# Antibody substitutions against signal recognition particle 19 kDa protein

The target is signal recognition particle 19 kDa protein from Methanomicrobiales.

Target sequence: MIIPVIRFTDQTVIMEDERILYPCYFNKELKRSEGRRVPVSAGITKPDTQNIYKAAKKAGLSARTEESKHPAHWTEKGGRIIVSWKGSKEILIKKIAEKLSEGN

Starting Fv, with its heavy (HC) and light (LC) chains each numbered sequentially: VH: QVQLVQSGPEVKKPGASVKVSCKASGYNLTGLVISWVRQAPGQGLEWLGWIYLPSGTTNYAQKFQGRVTMTTDTSTSTASMELRSLRSDDTAVYYCARLELEPLNNPNDYTPTGFDPWGQGTLVTVSS VL: DIQMTQSPVSLSASVGDRVTITCRASQSVSNFLNWYQQKPGRAPKLLIYYASTLQTGGPSRFSGRGSETEFSLTISSLQPEDFATYYCQQVQSLPWTFGQGTKLEIK

Modelled complex:
């Protein structure tokens, strides 16, 4: 099976042990087809890059923010988070979601 | 919700060029991809290409390569399509439409879904 | 280029009828097949993407089926507002191509 792929130029060099996270992954108001990657119960309302960055720091992870935006996402303040992570991206997303739910 | 509003109708002679604009307005204009589709009178739909508004990256249908230029003005959230060396069989309604995308696992990779919403269409008539 | 062939080219039907329109691709498009509805003087409207997924806000009487080269759009109980021209579109391979359309008219 051949899946049609459109790629937009990534202006940021990312390393093999880095993962890109977009705030939309954690937005409980979006459908999965709109970019949500966590269950609704694990999401938050209108997440931004600062929310995700703080959650990564609370999880003990090295992270940085960048201004590049996910082309399919309309409400984001901008940017994405690059996190140092060698494991599965899905596990990383769950770990971040847990720290987001811990709130303040 | 995104709305697409196109420029008004055009009448051109063969050999001329035409430029149709498509202004995107409403909520969430970041990362917009605009596709262009035309429909000759009483006929079906034909895809011309798409443009990614933030960078101006384009992909043209081979049939129009060399005759079409798509551009963006990000300050006004406007995409434009110029068709050169017009012929009478270029007479059509020209539509802009947002290409919807779903993200894939690889960074910056997407798969197309469909076109929604569409602009109201711009009639371009090419006659001598 | 992948040719998309619709049948029938036109049909007449009554309110309440079950209607099925077909679309055939000249080579496999997997499930990357869309359906659009277009009324005279209006832009097309996305009804179905990925062969069978109803676009948000679309009426549940519309359903799509098929994969690879054979696809159909079914309207389970025709309503007055459904009289329009319907187009399939493949997005598997560039250039993206549409079927020639099926005009659905009131009997």
């Amino acid at each position: 099976m051949i899946i049609p792929v459109i790629r937009f130029t990534d202006q940021t060099v990312i390393m093999e042990d880095e993962r890109i996270l977009y705030p939309c992954y954690f937005n409980k108001e979006l459908k999965r087809s709109e970019g949500r990657r966590v269950p609704v119960s694990a999401g938050i309302t209108k997440p931004d890059t600062q929310n995700i960055y703080k959650a990564a720091k609370k999880a003990g992870l090295s992270a940085r923010t960048e201004e590049s935006k996910h082309p399919a996402h309309w409400t984001e303040k901008g940017g994405r988070i690059i996190v140092s992570w060698k494991g599965s991206k899905e596990i990383l997303i769950k770990k971040i979601a847990e720290k987001l739910s811990e709130g303040n | 919700q995104v709305q697409l509003v196109q420029s008004g109708p055009e009448v051109k002679k063969p050999g001329a060029s035409v430029k149709v604009s498509c202004k995107a307005s409403g909520y969430n204009l970041t990362g917009l991809v605009i596709s262009w589709v035309r429909q000759a009178p009483g006929q079906g739909l034909e895809w011309l290409g798409w443009i990614y508004l933030p960078s101006g990256t384009t992909n043209y249908a081979q049939k129009f390569q060399g005759r079409v230029t798509m551009t963006t003005d990000t300050s006004t959230s406007t995409a434009s399509m110029e068709l050169r060396s017009l012929r009478s069989d270029d007479t059509a309604v020209y539509y802009c439409a947002r290409l919807e995308l779903e993200p894939l696992n690889n960074p910056n990779d997407y798969t197309p879904t469909g076109f929604d919403p569409w602009g109201q269409g711009t009639l371009v008539t090419v006659s001598s | 280029d992948i040719q998309m062939t619709q049948s029938p080219v036109s049909l007449s039907a009554s309110v309440g009828d079950r209607v099925t329109i077909t679309c055939r691709a000249s080579q496999s498009v997997s499930n990357f097949l869309n359906w659009y509805q277009q009324k005279p003087g209006r832009a097309p409207k996305l009804l179905i993407y990925y062969a069978s997924t109803l676009q948000t806000g679309g009426p549940s009487r519309f359903s799509g089926r098929g994969s690879e080269t054979e696809f159909s759009l079914t309207i389970s109980s025709l309503q007055p507002e459904d009289f329009a021209t319907y187009y399939c579109q493949q997005v598997q391979s560039l250039p993206w191509t549409f079927g020639q359309g099926t005009k659905l008219e009131i009997k």

All structures and binding outcomes here are computational predictions, and none has been measured.

## HC N28->V, Y110->W and P112->L

HC N28 hydrogen-bonds to the target's T75 backbone. HC Y110 pairs backbones with target I6, packs against F8, H70 and P71, and hydrogen-bonds to H70. HC P112 rests on target P4 and I6. Do these substitutions raise, lower or preserve predicted binding?

Result: They lower it, and no reliable pose emerges. Larger side chains may crowd the target around I6, though no single substitution can be blamed.

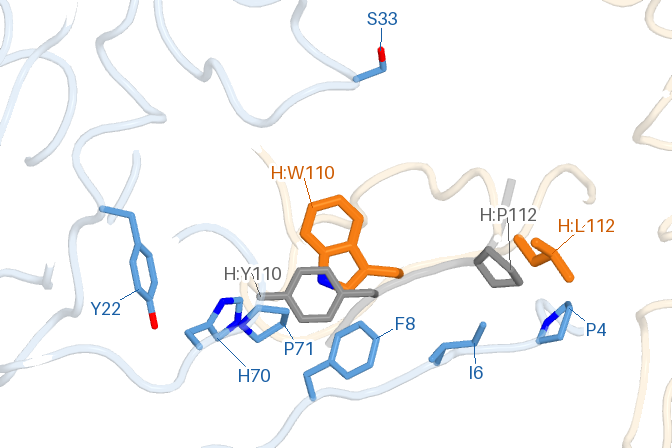
HC Y110->W and P112->L near target P4, I6 and F8, with old side chains gray, new ones orange and target residues blue. These views use one predicted model apiece and draw its polar contacts as dashes; a bond that most other predictions lack is treated as absent in the text.

## HC L101->I, HC Y110->P and LC Y49->S

HC L101 and Y110 both touch target F8, while framework residue LC Y49 has no lasting contact. True or false: this mutant would boost predicted affinity.

Result: False; it goes down, and the pose is uncertain. Proline lacks both an aromatic ring and a backbone NH, which could disrupt the pairing with target I6.

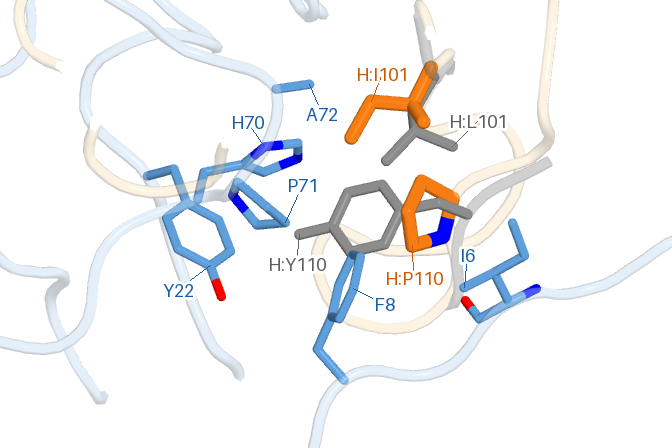
HC Y110->P and L101->I overlaid on the earlier pose, near target I6, F8 and H70.

## HC L99->I and P112->L

HC L99 grazes target I6, and HC P112 packs against P4 and I6. Does this mutant improve modelled binding?

Result: No, it makes it worse, with no dependable pose. Both mutants carrying HC P112->L fall back, hinting that proline helps shape CDR-H3.

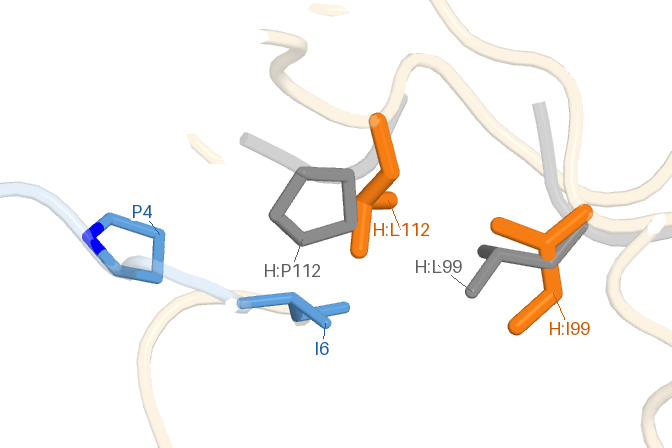
HC P112->L and L99->I overlaid on the earlier pose, beside target P4 and I6.

## HC L29->I, HC Y110->F and LC T56->P

Of these residues, only HC Y110 steadily touches the target, at I6, F8, H70 and P71. How would the substitutions change the predicted interaction?

Result: They likely wouldn't change its strength, and the starting design stays. In a shifted pose, HC F110 keeps I6 and F8 but leaves H70 and P71, and HC N105 loses its hydrogen bond to target R37. The tyrosine hydroxyl appears dispensable.

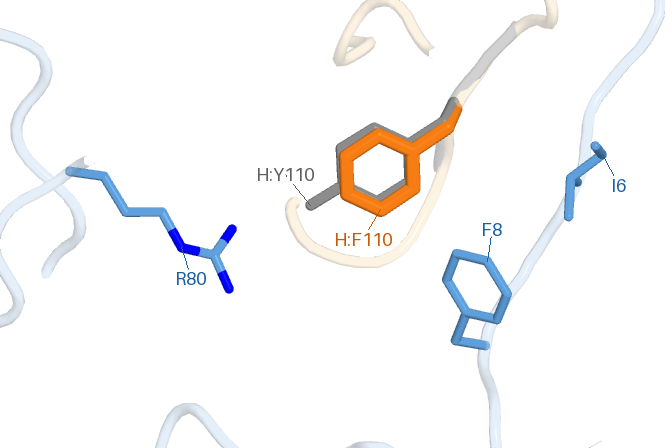
HC Y110->F near target I6 and F8, with the old binder overlaid on the new pose.

## HC Y52->R and Y110->F

HC Y52 packs against target F8 and P71, which HC Y110 also touches. True or false: this mutant is no longer predicted to bind as well as the best design so far.

Result: False; it is predicted to bind better, and both substitutions carry forward. HC R52 keeps F8 and forms a salt bridge with target D10, while HC F110 holds I6 and F8. The pose shifts, bringing HC T30 onto target T12 and R64 and HC S55 onto D10, but breaking HC N105's bond to R37. Since the previous mutant with HC F110 was neutral, the charge pair is the likelier source of the gain.

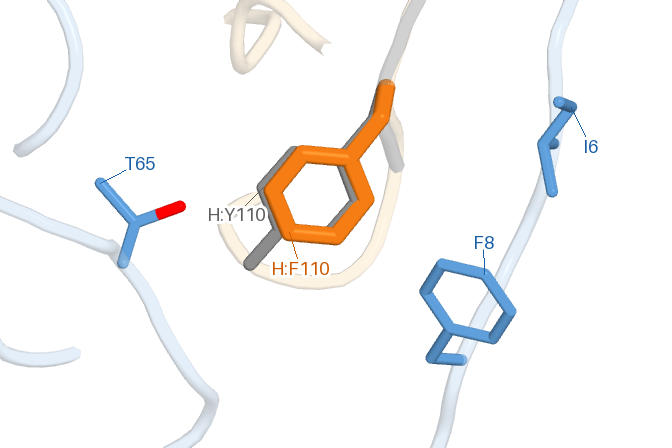
HC Y110->F near target I6, F8 and T65, with the old binder overlaid on the new pose.

## HC R52->Y, HC P54->S and LC Q92->F

HC R52 bridges to target D10, HC P54 brushes D10 and T12, and LC Q92 hydrogen-bonds to the target's I2 backbone. Is binding predicted to rise, fall or hold?

Result: It falls. The pose moves, HC Y52 touches target F8, D10 and P71, and HC S54 only skims D10. LC F92 packs against target I2 and P4, which apparently cannot offset the lost salt bridge.

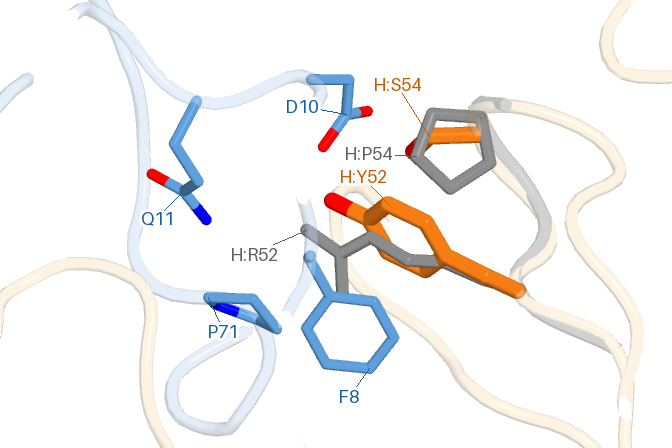
HC R52->Y and P54->S near target F8, D10 and P71, with the old binder overlaid on the new pose.

## HC P103->W

HC P103 packs against target Y53 and T65, and its backbone hydrogen-bonds to Q50. True or false: tryptophan would boost predicted affinity.

Result: False; it drops, and no convincing pose is found. Tryptophan may be too bulky beside this target helix, or the loop may need proline's rigidity.

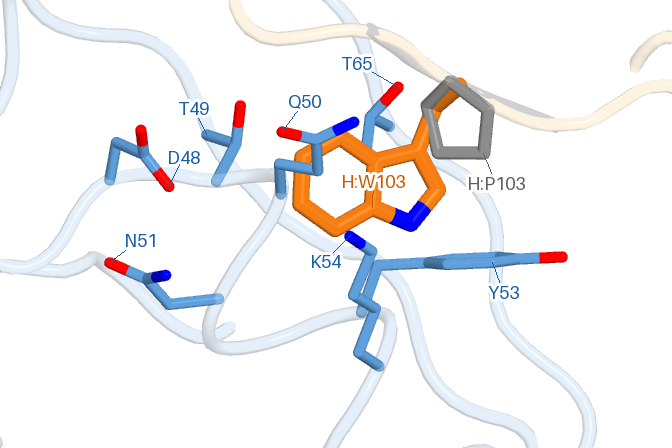
HC P103->W overlaid on the earlier pose, near target Q50, Y53 and T65.

## HC R52->Y and LC Q92->F

HC R52 contacts target F8 and D10, and LC Q92 bonds to the target's I2 backbone. Does this pair improve predicted binding?

Result: No, it worsens it. HC Y52 settles on target F8 and P71, LC F92 covers I2 and P4, and the shifted pose loses the HC T30 and S55 contacts. The decline thus occurs without HC P54->S, again suggesting that the salt bridge matters.

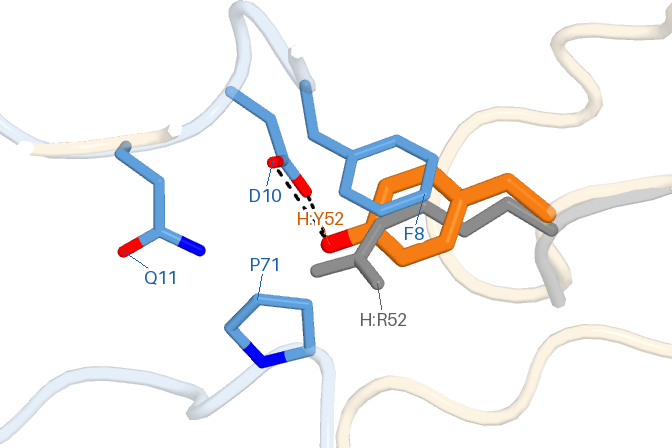
HC R52->Y near target F8, D10 and P71, with the old binder overlaid on the new pose.

## HC W50->Y and N108->I

HC W50 lies against target I6 and F8. HC N108 pairs backbones with F8 and hydrogen-bonds to both the backbone and side chain of target E67. How would this mutant change the modelled interaction?

Result: It would weaken it greatly, leaving no trustworthy pose. Isoleucine's side chain cannot hydrogen-bond and tyrosine offers less surface than tryptophan, so either could contribute.

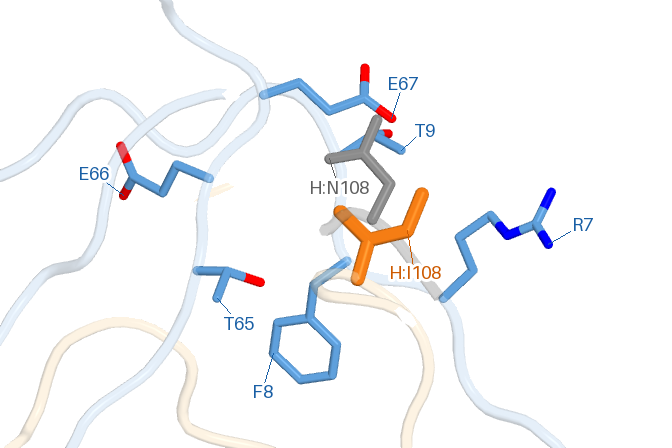
HC N108->I near target R7, F8 and E67.

## HC N28->T, HC R52->F and LC Q92->F

HC N28 now rests on target S62, HC R52 bridges to D10, and LC Q92 bonds to I2. True or false: predicted binding falls short of the best design so far.

Result: True. In a shifted pose, HC T28 has no stable contact, HC F52 touches target F8 and V13, and LC F92 touches I2 and P4. Losing the charge is again a plausible cause, though every mutant removing it also carries LC F92.

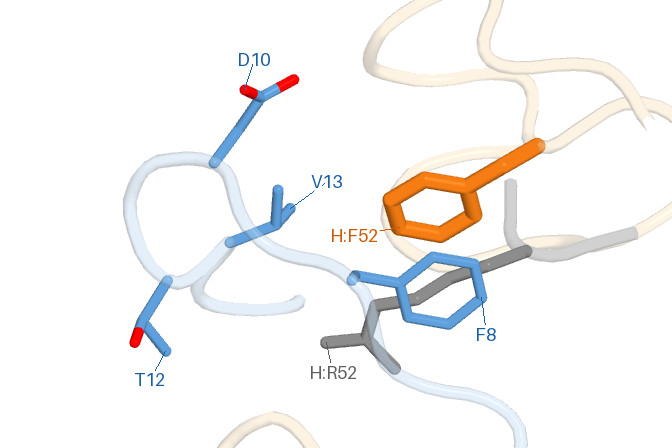
HC R52->F near target F8, D10 and V13.

## HC T30->S, D109->S and F110->I

HC T30 touches target T12 and R64. HC D109 packs against V5 and forms a salt bridge with R7, and HC F110 engages I6 and F8. Do the substitutions raise, lower or preserve predicted binding?

Result: They lower it sharply, and the pose is unresolved. Removing a charge pair and an aromatic ring together probably undermines CDR-H3's hold on this stretch.

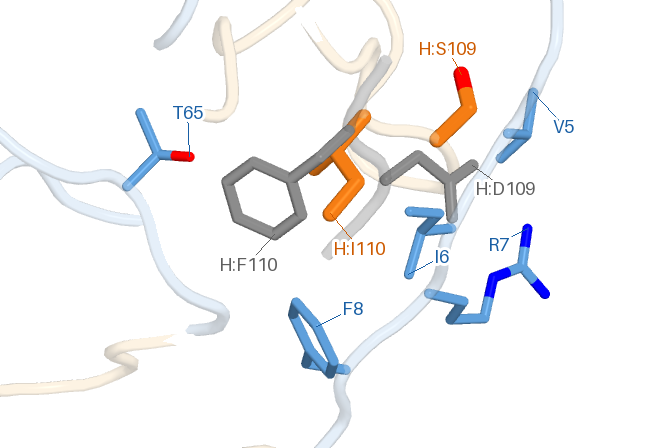
HC F110->I and D109->S overlaid on the earlier pose, near target V5, I6, R7 and F8.

## HC N28->M, HC N105->T and LC Q92->M

HC N28 touches target S62, HC N105 grazes D48, T49 and Q50, and LC Q92 bonds to the I2 backbone. True or false: this mutant would boost predicted affinity.

Result: True, it goes up, and all three carry forward. HC M28 spreads across target S62, A63, R64, V83 and S84, while LC M92 packs against I2 and P4 and HC T105 stays marginal. HC L104 gains target I3, and HC S55 leaves D10. Long, flexible methionines may fit these surfaces well, but their contributions cannot be separated.

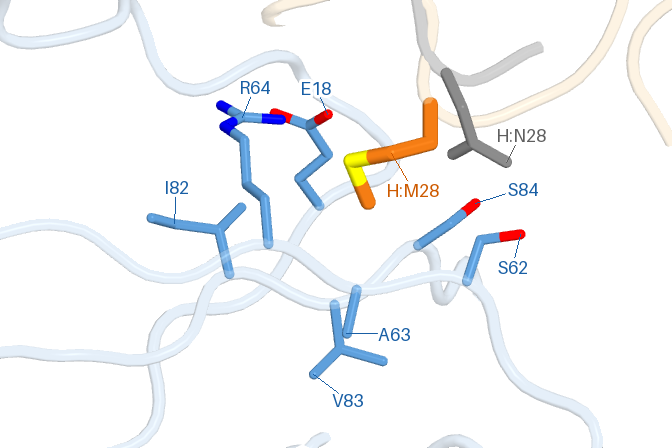
HC N28->M near target S62, A63, R64, V83 and S84.

## HC W50->F

HC W50 packs against target I6 and F8. Does phenylalanine improve modelled binding?

Result: No, it makes it worse. HC F50 touches the same residues and nearby binder residues even gain contacts, so the contacts don't explain the decline. Tryptophan's larger ring may fill the space better, which would also fit the mutant with tyrosine here.

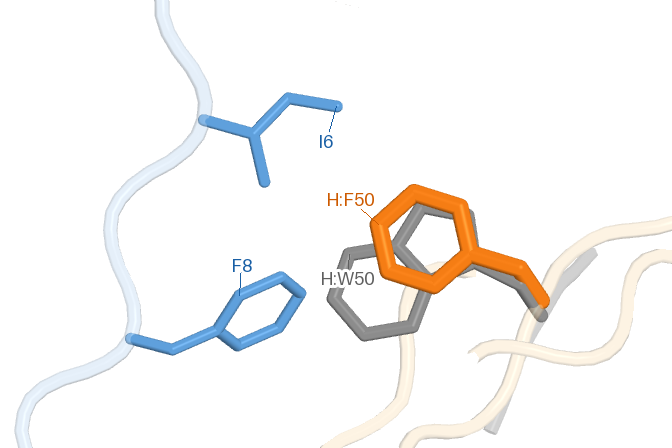
HC W50->F beside target I6 and F8.

## HC L99->H and T111->D

HC L99 lightly touches target I6, and HC T111 hydrogen-bonds to the target's P4 backbone. How would these substitutions change the predicted interaction?

Result: They would weaken it severely, with no credible pose. Burying polar or charged groups beside this hydrophobic stretch is probably costly.

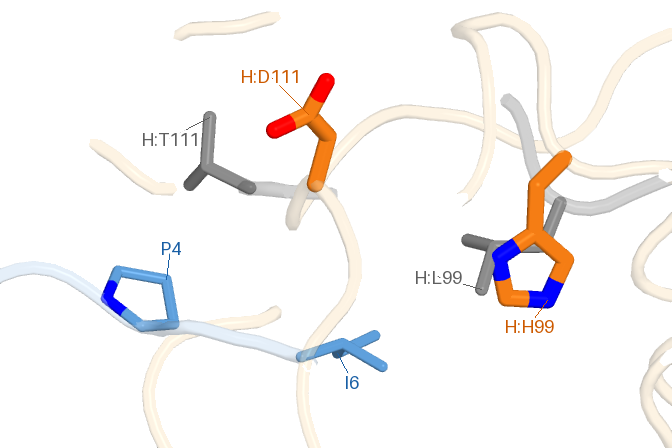
HC T111->D and L99->H overlaid on the earlier pose, beside target P4 and I6.

## HC P54->S

HC P54 has no persistent target contact in the best design so far. True or false: with serine, the binder is no longer predicted to bind as well.

Result: False; predicted binding improves, and serine is kept. HC S54 hydrogen-bonds to target D10, and HC R52 packs against it. HC T30 trades packing on target T12 and R64 for packing on M15 and a hydrogen bond to R64. Serine can donate a hydrogen bond where proline cannot. It only skimmed D10 alongside HC Y52, so the benefit may depend on arginine.

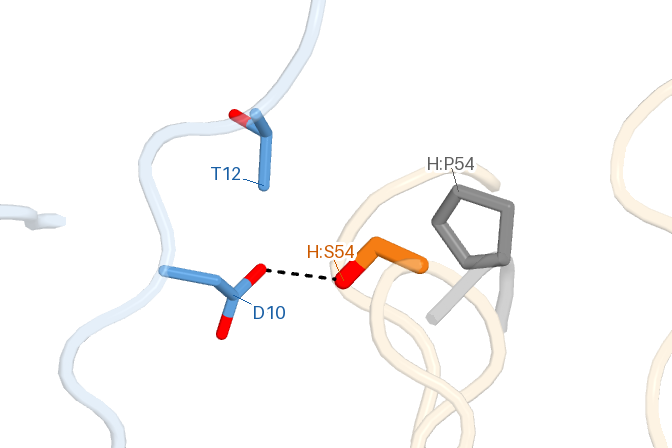
HC P54->S near target D10 and T12.

## HC G31->H and L104->D

HC G31 brushes target T12 and R64, and HC L104 packs against I3 and V5. Is binding predicted to rise, fall or hold?

Result: It falls steeply, and no pose is well supported. Aspartate suits those hydrophobic partners poorly, and histidine may not fit where glycine did.

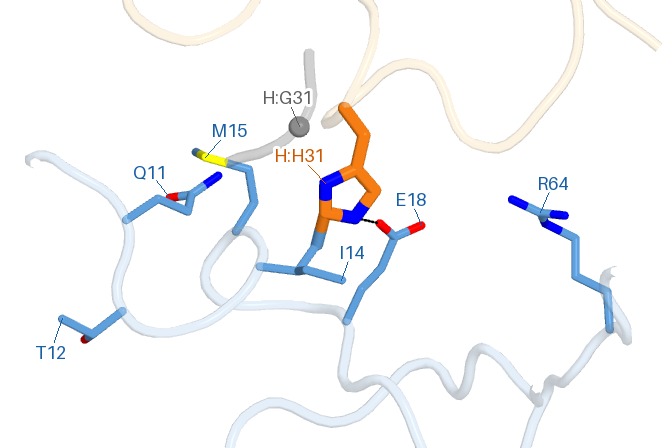
HC G31->H near target T12, M15 and R64.

## HC S55->N, HC P103->E and LC M92->F

HC S55 again rests on target D10, HC P103 contacts Q50, Y53 and T65, and LC M92 covers I2 and P4. True or false: this mutant would boost predicted affinity.

Result: False; it drops sharply. HC N55 hydrogen-bonds to target D10 and LC F92 keeps I2 and P4, but the pose shifts. HC E103 and E102 form salt bridges with target K89 and R80, respectively, while HC M28 loses S62, A63 and R64. The new charge pairs apparently cannot replace the earlier fit.

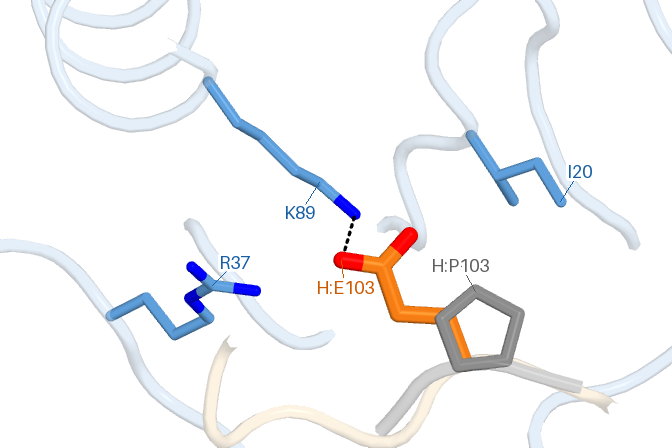
HC P103->E near target I20, R37 and K89, with the old binder overlaid on the new pose.

## HC S55->Y, HC L104->N and LC W96->L

HC S55 touches target D10, HC L104 packs against I3 and V5, and LC W96 lies on I6. Does this mutant improve predicted binding?

Result: No, it makes it much worse. HC Y55 hydrogen-bonds to the backbone of target Q11, T12 and V13, but HC N104 only grazes V5 and Q50, and LC L96 loses I6. The lost hydrophobic packing probably outweighs the new bonds.

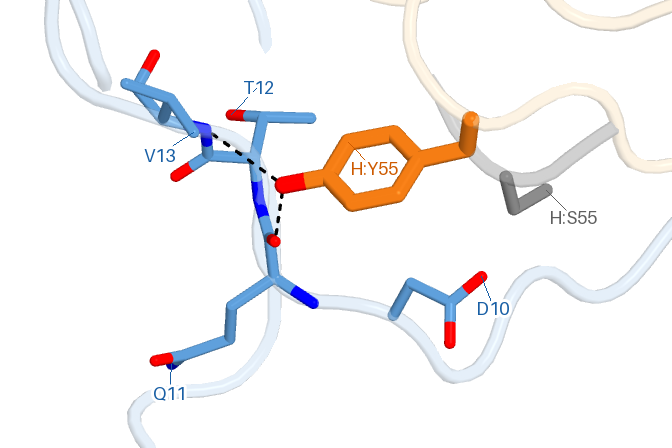
HC S55->Y near target D10, Q11, T12 and V13.

## What the predictions favor

The best design overall carries HC N28->M, Y52->R, P54->S, N105->T and Y110->F, plus LC Q92->M. It is predicted to bind far better than the start, with a moderately confident interface.

Final sequence: VH: QVQLVQSGPEVKKPGASVKVSCKASGYMLTGLVISWVRQAPGQGLEWLGWIRLSSGTTNYAQKFQGRVTMTTDTSTSTASMELRSLRSDDTAVYYCARLELEPLTNPNDFTPTGFDPWGQGTLVTVSS VL: DIQMTQSPVSLSASVGDRVTITCRASQSVSNFLNWYQQKPGRAPKLLIYYASTLQTGGPSRFSGRGSETEFSLTISSLQPEDFATYYCQQVMSLPWTFGQGTKLEIK

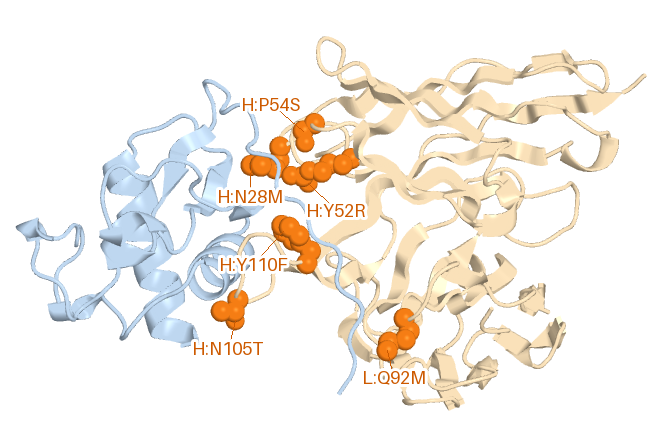
The final complex, with the target pale blue, the binder pale orange and side chains that differ from the start as orange spheres.

The predictions favor hydrophobic cover for the target's I2 to F8 stretch. HC W50 and F110 and LC W96 supply aromatic rings around I6 and F8, while HC L104, HC P112, LC F32 and LC M92 cover the residues before them. CDR-H3 also pairs backbones with I6 and F8.

Polar target residues favor matched partners: HC R52 and S54 for D10, HC D109 for R7, HC N108 for E67 and HC T30 for R64. Methionine at HC 28 suits the target strands around A63 and V83, and proline at HC 103 suits the surface by Y53.

The models disfavor shrinking HC W50 and replacing HC P103 with tryptophan. With less certainty, since the substitutions came in groups, they argue against removing the salt bridges to D10 and R7, putting polar side chains against I3 to I6, or giving up established packing for new polar contacts elsewhere.